Mutating an antibody Fv against an actinomycete antibiotic biosynthesis monooxygenase

The surface this antibody covers is mostly a helical stretch of the target, an antibiotic biosynthesis monooxygenase from Actinomycetes. It presents glutamine, histidine, arginine and threonine side chains, with hydrophobic residues on neighbouring loops and strands.

Target sequence: MALNNGTLIHLVAREGKQDEVAAILGEALGSVARDPQTATWYAYRITNTEFGIFGSSESKVPLGQDGHRVLTRLSDDLLAHAPSVQSFDVLASKV

Starting Fv: VH: QVQLVQSGAEVKKPGSSVKVSCKASGGTFLMMDIHWVRQAPGQGLEWMGIIYPLVGDTYYNQRFKGRVTITADESTSTAYMELSSLRSEDTAVYYCARNGERKGVATRSAVWGQGTLVTVSS VL: DIVMTQTPLSLSVTPGQPASISCRSSQSLVDSQGDSLLHWYLQKPGQSPQLLIYEASNRASGVPDRFSGSGSGTDFTLKISRVEAEDVGVYYCMQDLEYPYTFGQGTKLEIK

The predicted pose of the binder on its target:
Amino acid sequence: MALNNGTLIHLVAREGKQDEVAAILGEALGSVARDPQTATWYAYRITNTEFGIFGSSESKVPLGQDGHRVLTRLSDDLLAHAPSVQSFDVLASKV
Amino acid sequence: QVQLVQSGAEVKKPGSSVKVSCKASGGTFLMMDIHWVRQAPGQGLEWMGIIYPLVGDTYYNQRFKGRVTITADESTSTAYMELSSLRSEDTAVYYCARNGERKGVATRSAVWGQGTLVTVSS
Amino acid sequence: DIVMTQTPLSLSVTPGQPASISCRSSQSLVDSQGDSLLHWYLQKPGQSPQLLIYEASNRASGVPDRFSGSGSGTDFTLKISRVEAEDVGVYYCMQDLEYPYTFGQGTKLEIK
């Protein structure tokens, strides 16, 4: 099983909404962990208002169904602007 | 308020393809989940697939076995559904939709396009 | 695929009387958070479907309180406490727990 596809998402919370964004991301693990297409998934906080999502999998859809459900909860009201997205090939990984 | 406006009705011959557009307004297109659902005359609703424009990920109902392609164009806030190798049983109204109210998003209304009749006849 | 079975498929109701529609799924619709991912839609004649009830029991915005949903797991019910003329149409249950998303066959509601 090779984790060769990845997605990196950068999120900036709107002023005063950062704790709500953190809560939504913190709740995501249970849903994402049940998605067979998502092998590795991290949601993380970078600064007070900046967050990220990293997903990787064998498939071309590293975030999976439940990862996308989490993203749809991050409405315009919560984010300062549209997220940035990078897709990448995973060259190496270690568990 | 989000609106989804679809392209007009089409008449197609068997074996050809159709591409239906779905233009979004009044919201942030990249953050939408755009579904495609069809309804044959006198029949129920059938889910065809979904696109998440932010990442470009798609999922398809395997019943269509690769005949369906769903795409999104951020610059025009438009999603597309293309159905290839058309058969007479593909005659239906095709809807695009965005999911609405769910846990954590109770203020986001569900939105459906007006539907696009595609008629496949020889 | 999760099969959604509605009963009855057709319902004729005197105005002012209650109506009840059942939806049964072939497997549990409970997600990891304990929520049932079962939704009810109404398609009025000549219109696109509209959401009535989300996650088994929550009324969507603008839906009259005469509509209520109940159930969990595999058995769900939509109730209309007093049917009105504008309630005519086809009612669908739908699951979005796993792909492909599936609808019930529909229940046509008519006024006697």

Residues are numbered sequentially along each chain, not by an antibody scheme. The structures and all effects on binding are a prediction model's presumably reasonable guesses, and none is measured.

At the start, heavy-chain CDR-H1 and CDR-H2 cover target His68, Thr72 and Pro83, while light-chain CDR-L3 meets target Gln65 and Arg69. Each mutant is made from, and compared with, the best design so far, called the incumbent.

1. Bottom line on heavy-chain E101Q: predicted binding is unaffected. The mutation removes a negative charge from CDR-H3, where neither glutamate nor glutamine holds a lasting target contact in this pose. Elsewhere, heavy-chain Arg108 gains contact with target Thr72, while heavy-chain Tyr59 lets go of target Val61 and Gln65. The starting design stays.

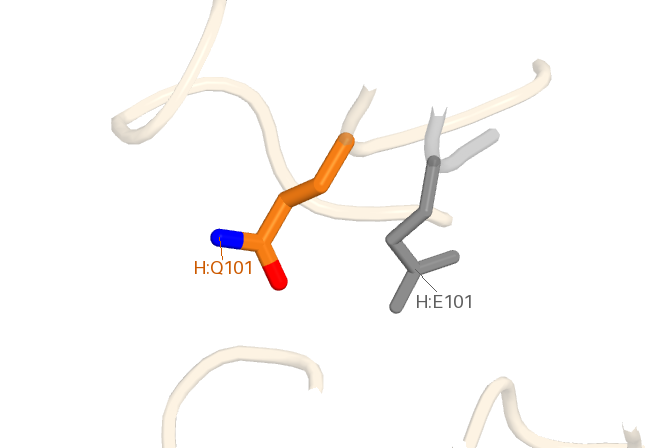
Heavy-chain E101Q, with the old side chain gray and the new one orange; target residues, blue in these close-ups, are too distant to appear here. Dashes in these pictures mark polar contacts in a single prediction; the description keeps to bonds found in a majority of the models.

2. Heavy-chain G27Y/light-chain Y101T in the binder is predicted to leave binding about as it is. Heavy-chain position 27, in CDR-H1, only grazes target Asp76 with either residue. In CDR-L3, the shorter threonine gives up the tyrosine's marginal contacts with target Gln65 and Arg69, while CDR-L1 gains contacts at target Glu27 and Ser31. These changes may offset each other, and neither mutation is kept.

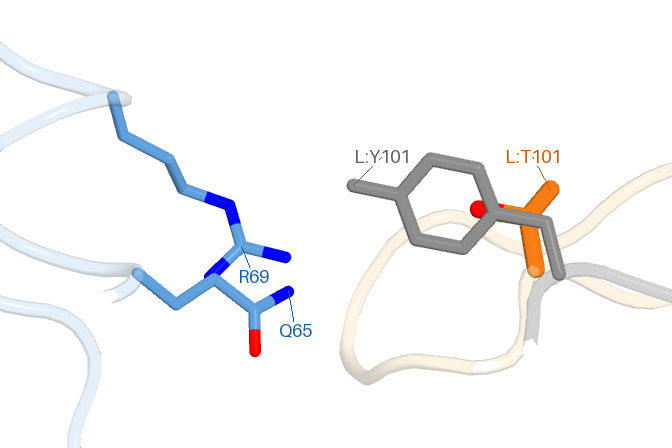
Light-chain Y101T with target Gln65 and Arg69.

3. When light-chain Q33D is introduced into the incumbent, predicted binding is essentially unchanged. The CDR-L1 glutamine only brushes target Glu27, and the shorter aspartate finds no regular partner, so there seems to be little to lose. The incumbent stands.

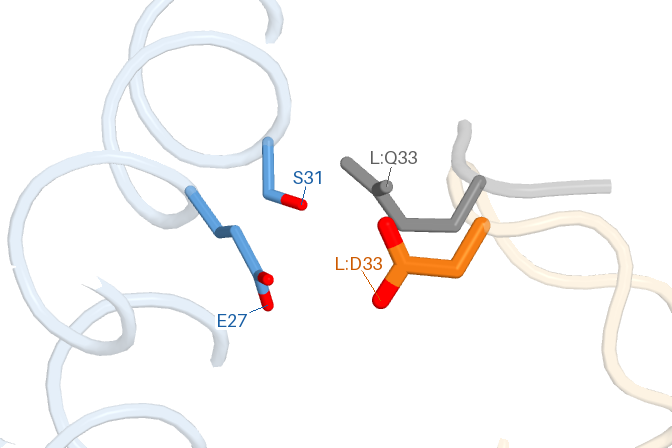
Light-chain Q33D with target Glu27 and Ser31.

4. The computed binding verdict on light-chain Q33D/L37R: improved. Both CDR-L1 mutations bring like charges together: Asp33 lies near target Glu27, and Arg37 rests against target Arg69, which the leucine hardly reached. Arginines can stack their flat guanidinium groups, but these local contacts do not clearly explain the gain. The pose also shifts, giving heavy-chain Thr28 a backbone hydrogen bond with target Ser75 and setting heavy-chain Leu30 and Met31 against target Pro83 and Leu71, respectively. CDR-H2 loses contacts with target Val61 and Pro83. Since Q33D alone is neutral, L37R probably drives the change, by itself or with its partner. Both are carried forward in the new incumbent.

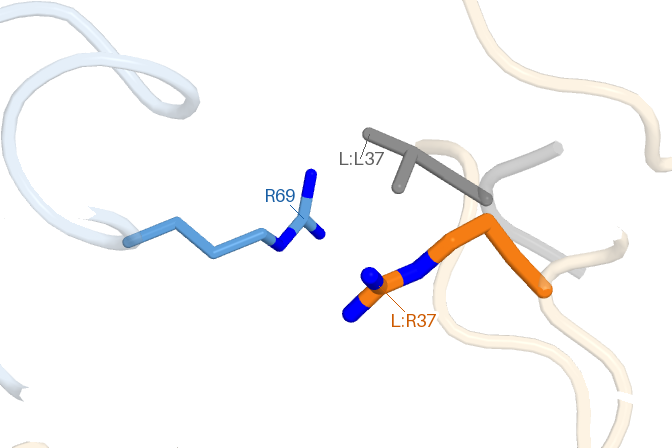
Light-chain L37R with target Arg69.

5. Bottom line on heavy-chain E101Q in this new background: poorer predicted binding. Glu101 now forms a salt bridge with target Arg69. Glutamine gives that up and hydrogen-bonds to target Thr72, the pose moves, and the CDR-H1 contacts just gained disappear. The negative charge plausibly matters more now that light-chain Arg37 sits beside target Arg69. The mutation is dropped.

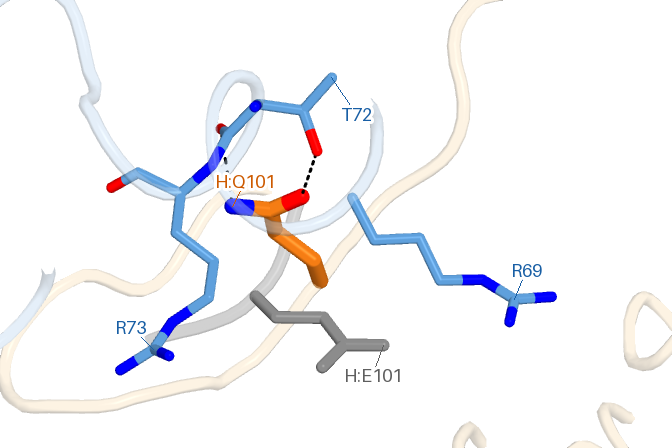
Heavy-chain E101Q with target Arg69, Thr72 and Arg73.

6. Heavy-chain D33S/E101Q in the binder is predicted to weaken binding greatly. Again the salt bridge to target Arg69 goes, the pose shifts and the recently gained CDR-H1 contacts are lost. In addition, heavy-chain Asp33 in CDR-H1 lies against target Thr72, a contact the smaller serine does not maintain. That may be why the pair fares worse than E101Q alone. The incumbent stays.

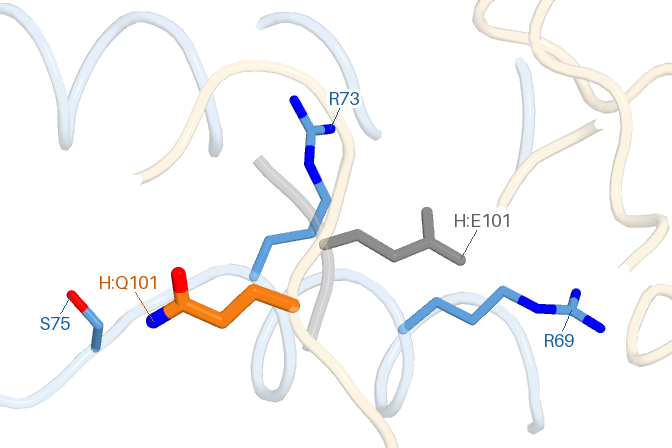
Heavy-chain E101Q in the double mutant, with target Arg69, Arg73 and Ser75.

7. When heavy-chain V55L is introduced, modelled binding improves. The CDR-H2 valine contacts target Leu63 and makes a backbone hydrogen bond to target Lys60. Leucine trades these for light contact across target Thr7, Ile9, Leu63, His68 and Val85. Its longer reach may suit this largely hydrophobic patch, although such faint contacts are thin evidence, and the salt bridge from heavy-chain Glu101 to target Arg69 is lost. This mutant becomes the incumbent.

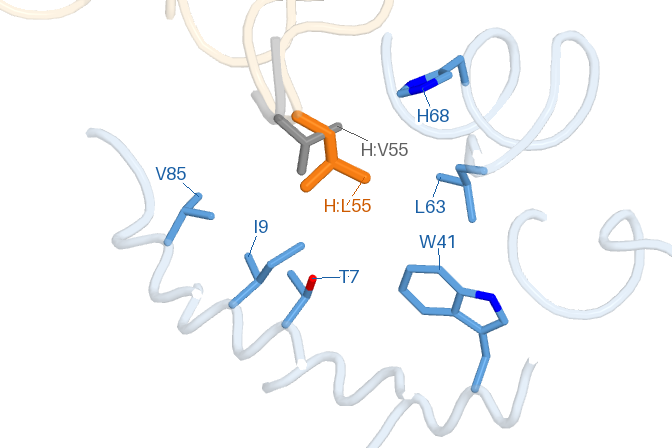
Heavy-chain V55L with target Thr7, Ile9, Trp41, Leu63, His68 and Val85.

8. The predicted verdict on heavy-chain E101Q, with Leu55 in place: binding worsens. Glu101 now only skims target Arg69, Thr72 and Arg73, and glutamine has no lasting contact. A broken salt bridge cannot be the explanation here, but longer-range attraction to the arginines could be. Heavy-chain Val105 gains a contact with target Glu20, yet the incumbent holds.

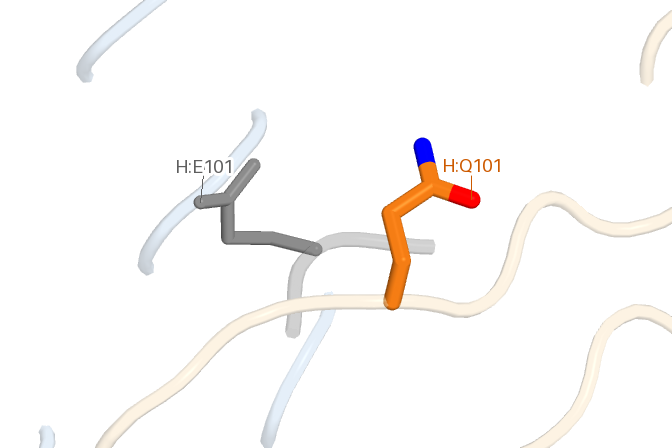
Heavy-chain E101Q with the old binder laid onto the new pose and no target residue near enough to draw.

9. Bottom line on heavy-chain L55I/light-chain Y99H: much poorer predicted binding. Isoleucine settles against target Leu63 and His68 but lacks leucine's reach to the strand residues. In CDR-L3, histidine keeps the tyrosine's contact with target Gln65 and adds a backbone hydrogen bond, while light-chain Tyr101 loses its hydrogen bond to target Arg69. Either loss could matter, and the blame cannot be assigned to one mutation. Both are discarded.

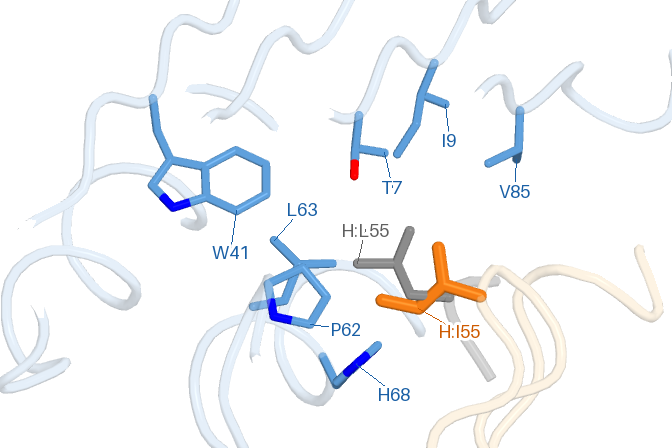
Heavy-chain L55I with target residues including Ile9, Leu63, His68 and Val85.

10. Heavy-chain Y52Q in the binder is expected to weaken binding sharply. The CDR-H2 tyrosine lies across target His68 and Thr72, whereas glutamine contacts His68 and Leu71. A flexible amide is probably a poor substitute for a broad ring against this helix. Light-chain Tyr101 also loses its bond to target Arg69, and new CDR-H1 contacts evidently do not compensate. Tyr52 stays.

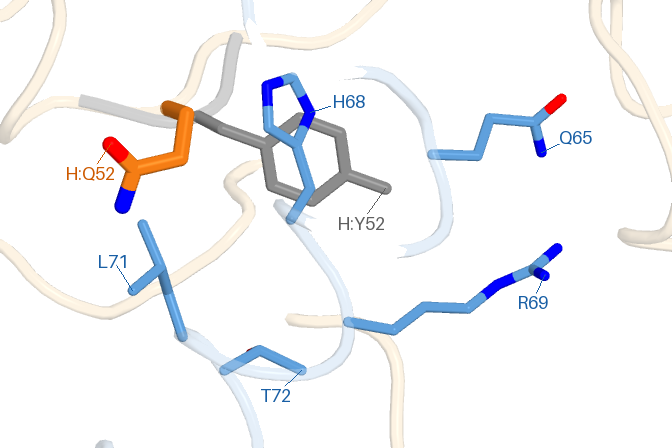
Heavy-chain Y52Q with target Gln65, His68, Arg69, Leu71 and Thr72.

11. When heavy-chain V105G goes into the incumbent, computed binding is essentially unchanged. This CDR-H3 position has no persistent target contact before or after, which fits a dispensable side chain. The mutation is not kept.

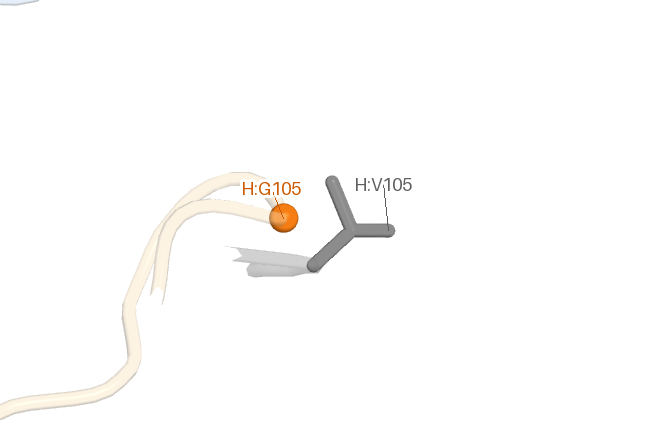
Heavy-chain V105G, with no target residue close enough to show.

12. The binding verdict on heavy-chain R108Y: predicted to hold steady. The CDR-H3 arginine hydrogen-bonds to target Thr72, and tyrosine does not engage the target. Either that bond is worth little, or a new backbone hydrogen bond from light-chain Leu97 to target Gln65 makes up for it. The incumbent remains.

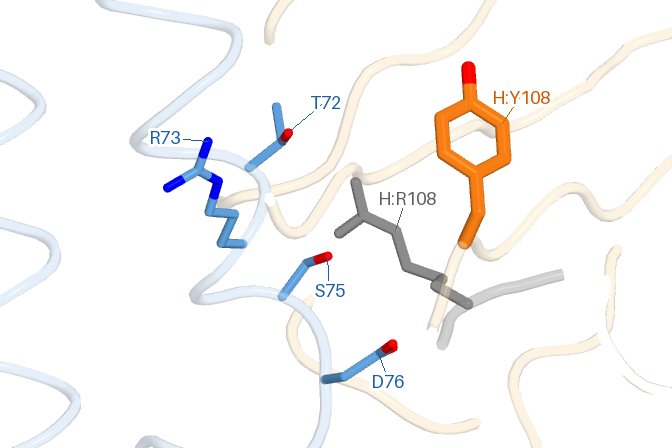
Heavy-chain R108Y with target Thr72, Arg73, Ser75 and Asp76.

13. Bottom line on heavy-chain D33S/E101Q, now alongside Leu55: poorer predicted binding. Serine loosens the contact with target Thr72. Glutamine rests on target Arg73 and hydrogen-bonds to target Asp76, firmer contacts than the glutamate had. Removing two negative charges near an arginine-bearing helix may outweigh these gains. Neither mutation is kept.

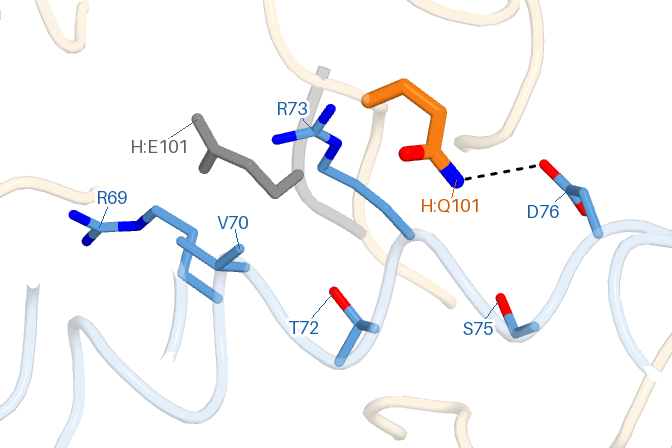
Heavy-chain E101Q with target residues including Arg69, Thr72, Arg73 and Asp76.

14. Heavy-chain M32S/R108Y in the binder weakens modelled binding. Serine in CDR-H1 loses the methionine's glancing contact with target Ser75, and heavy-chain Thr28 and Met31 come away from Ser75 too. Tyrosine again forfeits the hydrogen bond to target Thr72. Because R108Y alone is neutral, suspicion falls on M32S or the combination, perhaps because Met32 helps position its loop. The incumbent is retained.

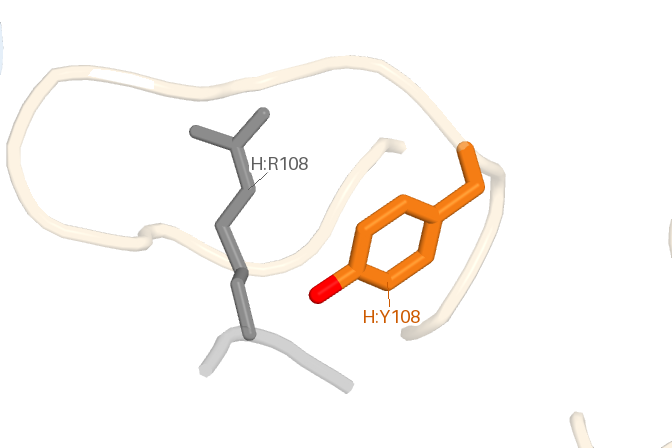
Heavy-chain R108Y with the old binder laid onto the new pose and no target residue within drawing range.

15. When heavy-chain T28N/L55F is introduced, predicted binding is greatly weakened. Asparagine preserves the threonine's backbone hydrogen bond and packing with target Ser75. Phenylalanine presses against target Thr7, Ile9, Trp41, Leu63 and His68, in the patch that leucine only skims. The contacts alone do not explain the drop. The ring may be too bulky, but neither mutation is tested separately, and both are dropped.

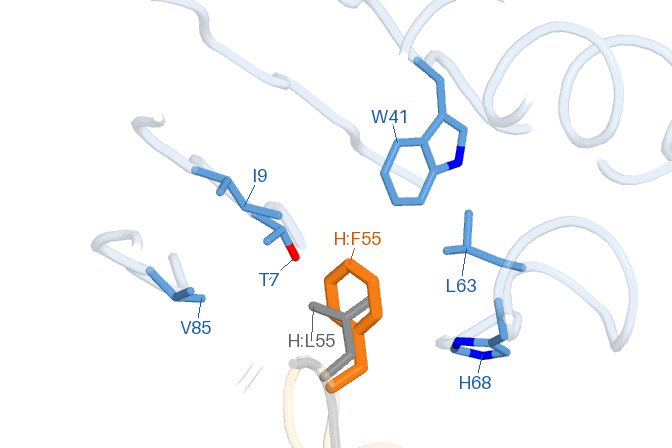
Heavy-chain L55F with target Thr7, Ile9, Trp41, Leu63, His68 and Val85.

16. The computed verdict on heavy-chain L30F/Y59K: binding worsens. Phenylalanine in CDR-H1 keeps the contact with target Pro83 and adds target Val85. Lysine in CDR-H2 loses the tyrosine's faint contacts with target Pro62, Gly64 and Gln65. The added bulk, the lost tyrosine ring or the new charge could be responsible, and neither mutation is carried forward.

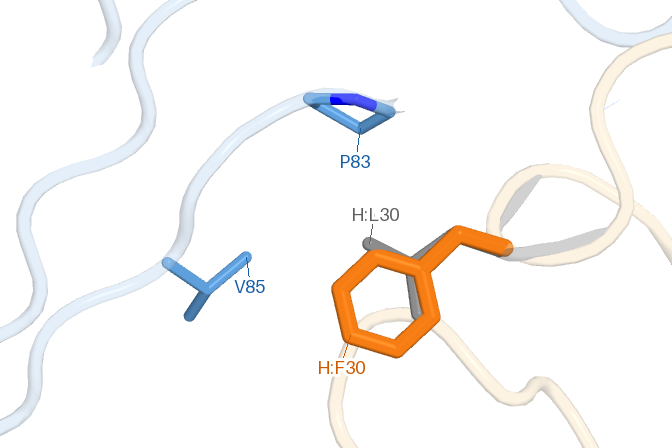
Heavy-chain L30F with target Pro83 and Val85.

The best design overall is mutant 7, which carries light-chain Q33D/L37R and heavy-chain V55L. Its predicted binding is far better than that of the starting Fv, with moderate confidence in the modelled interface.

Final Fv: VH: QVQLVQSGAEVKKPGSSVKVSCKASGGTFLMMDIHWVRQAPGQGLEWMGIIYPLLGDTYYNQRFKGRVTITADESTSTAYMELSSLRSEDTAVYYCARNGERKGVATRSAVWGQGTLVTVSS VL: DIVMTQTPLSLSVTPGQPASISCRSSQSLVDSDGDSRLHWYLQKPGQSPQLLIYEASNRASGVPDRFSGSGSGTDFTLKISRVEAEDVGVYYCMQDLEYPYTFGQGTKLEIK

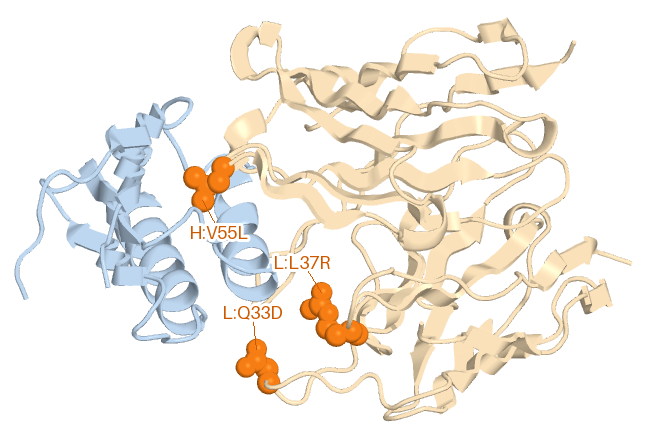
The final complex, with the target pale blue, the binder pale orange and the side chains that differ from the start as orange spheres.

For this target, the predictions favor an aromatic ring at heavy-chain 52 against target His68 and Thr72, and leucine over valine at heavy-chain 55 beside the hydrophobic patch. They also favor arginine at light-chain 37, tested only together with light-chain Asp33. Once that pair is present, they prefer an acidic side chain at heavy-chain 101, and probably at heavy-chain 33 too.

Other positions carry the modelled interface without having been tested singly. Heavy-chain Thr28 holds target Ser75 through its backbone, and the hydrophobic heavy-chain Leu30 and Met31 cover target Pro83. Heavy-chain Asp57 hydrogen-bonds to target His68, and heavy-chain Arg98 pairs with target Asp76. Light-chain Tyr99 rests on target Gln65, while light-chain Tyr101 hydrogen-bonds to target Gln65 and Arg69.

The predictions argue most directly against glutamine at heavy-chain 52 or, in this background, at heavy-chain 101. Isoleucine or phenylalanine at heavy-chain 55 and serine at heavy-chain 32 are also suspect, though seen only in double mutants. Heavy-chain 105 and 108 tolerate the single mutations tried. Extra contacts alone are a poor guide on this surface, since several mutants gain them and still lose predicted binding.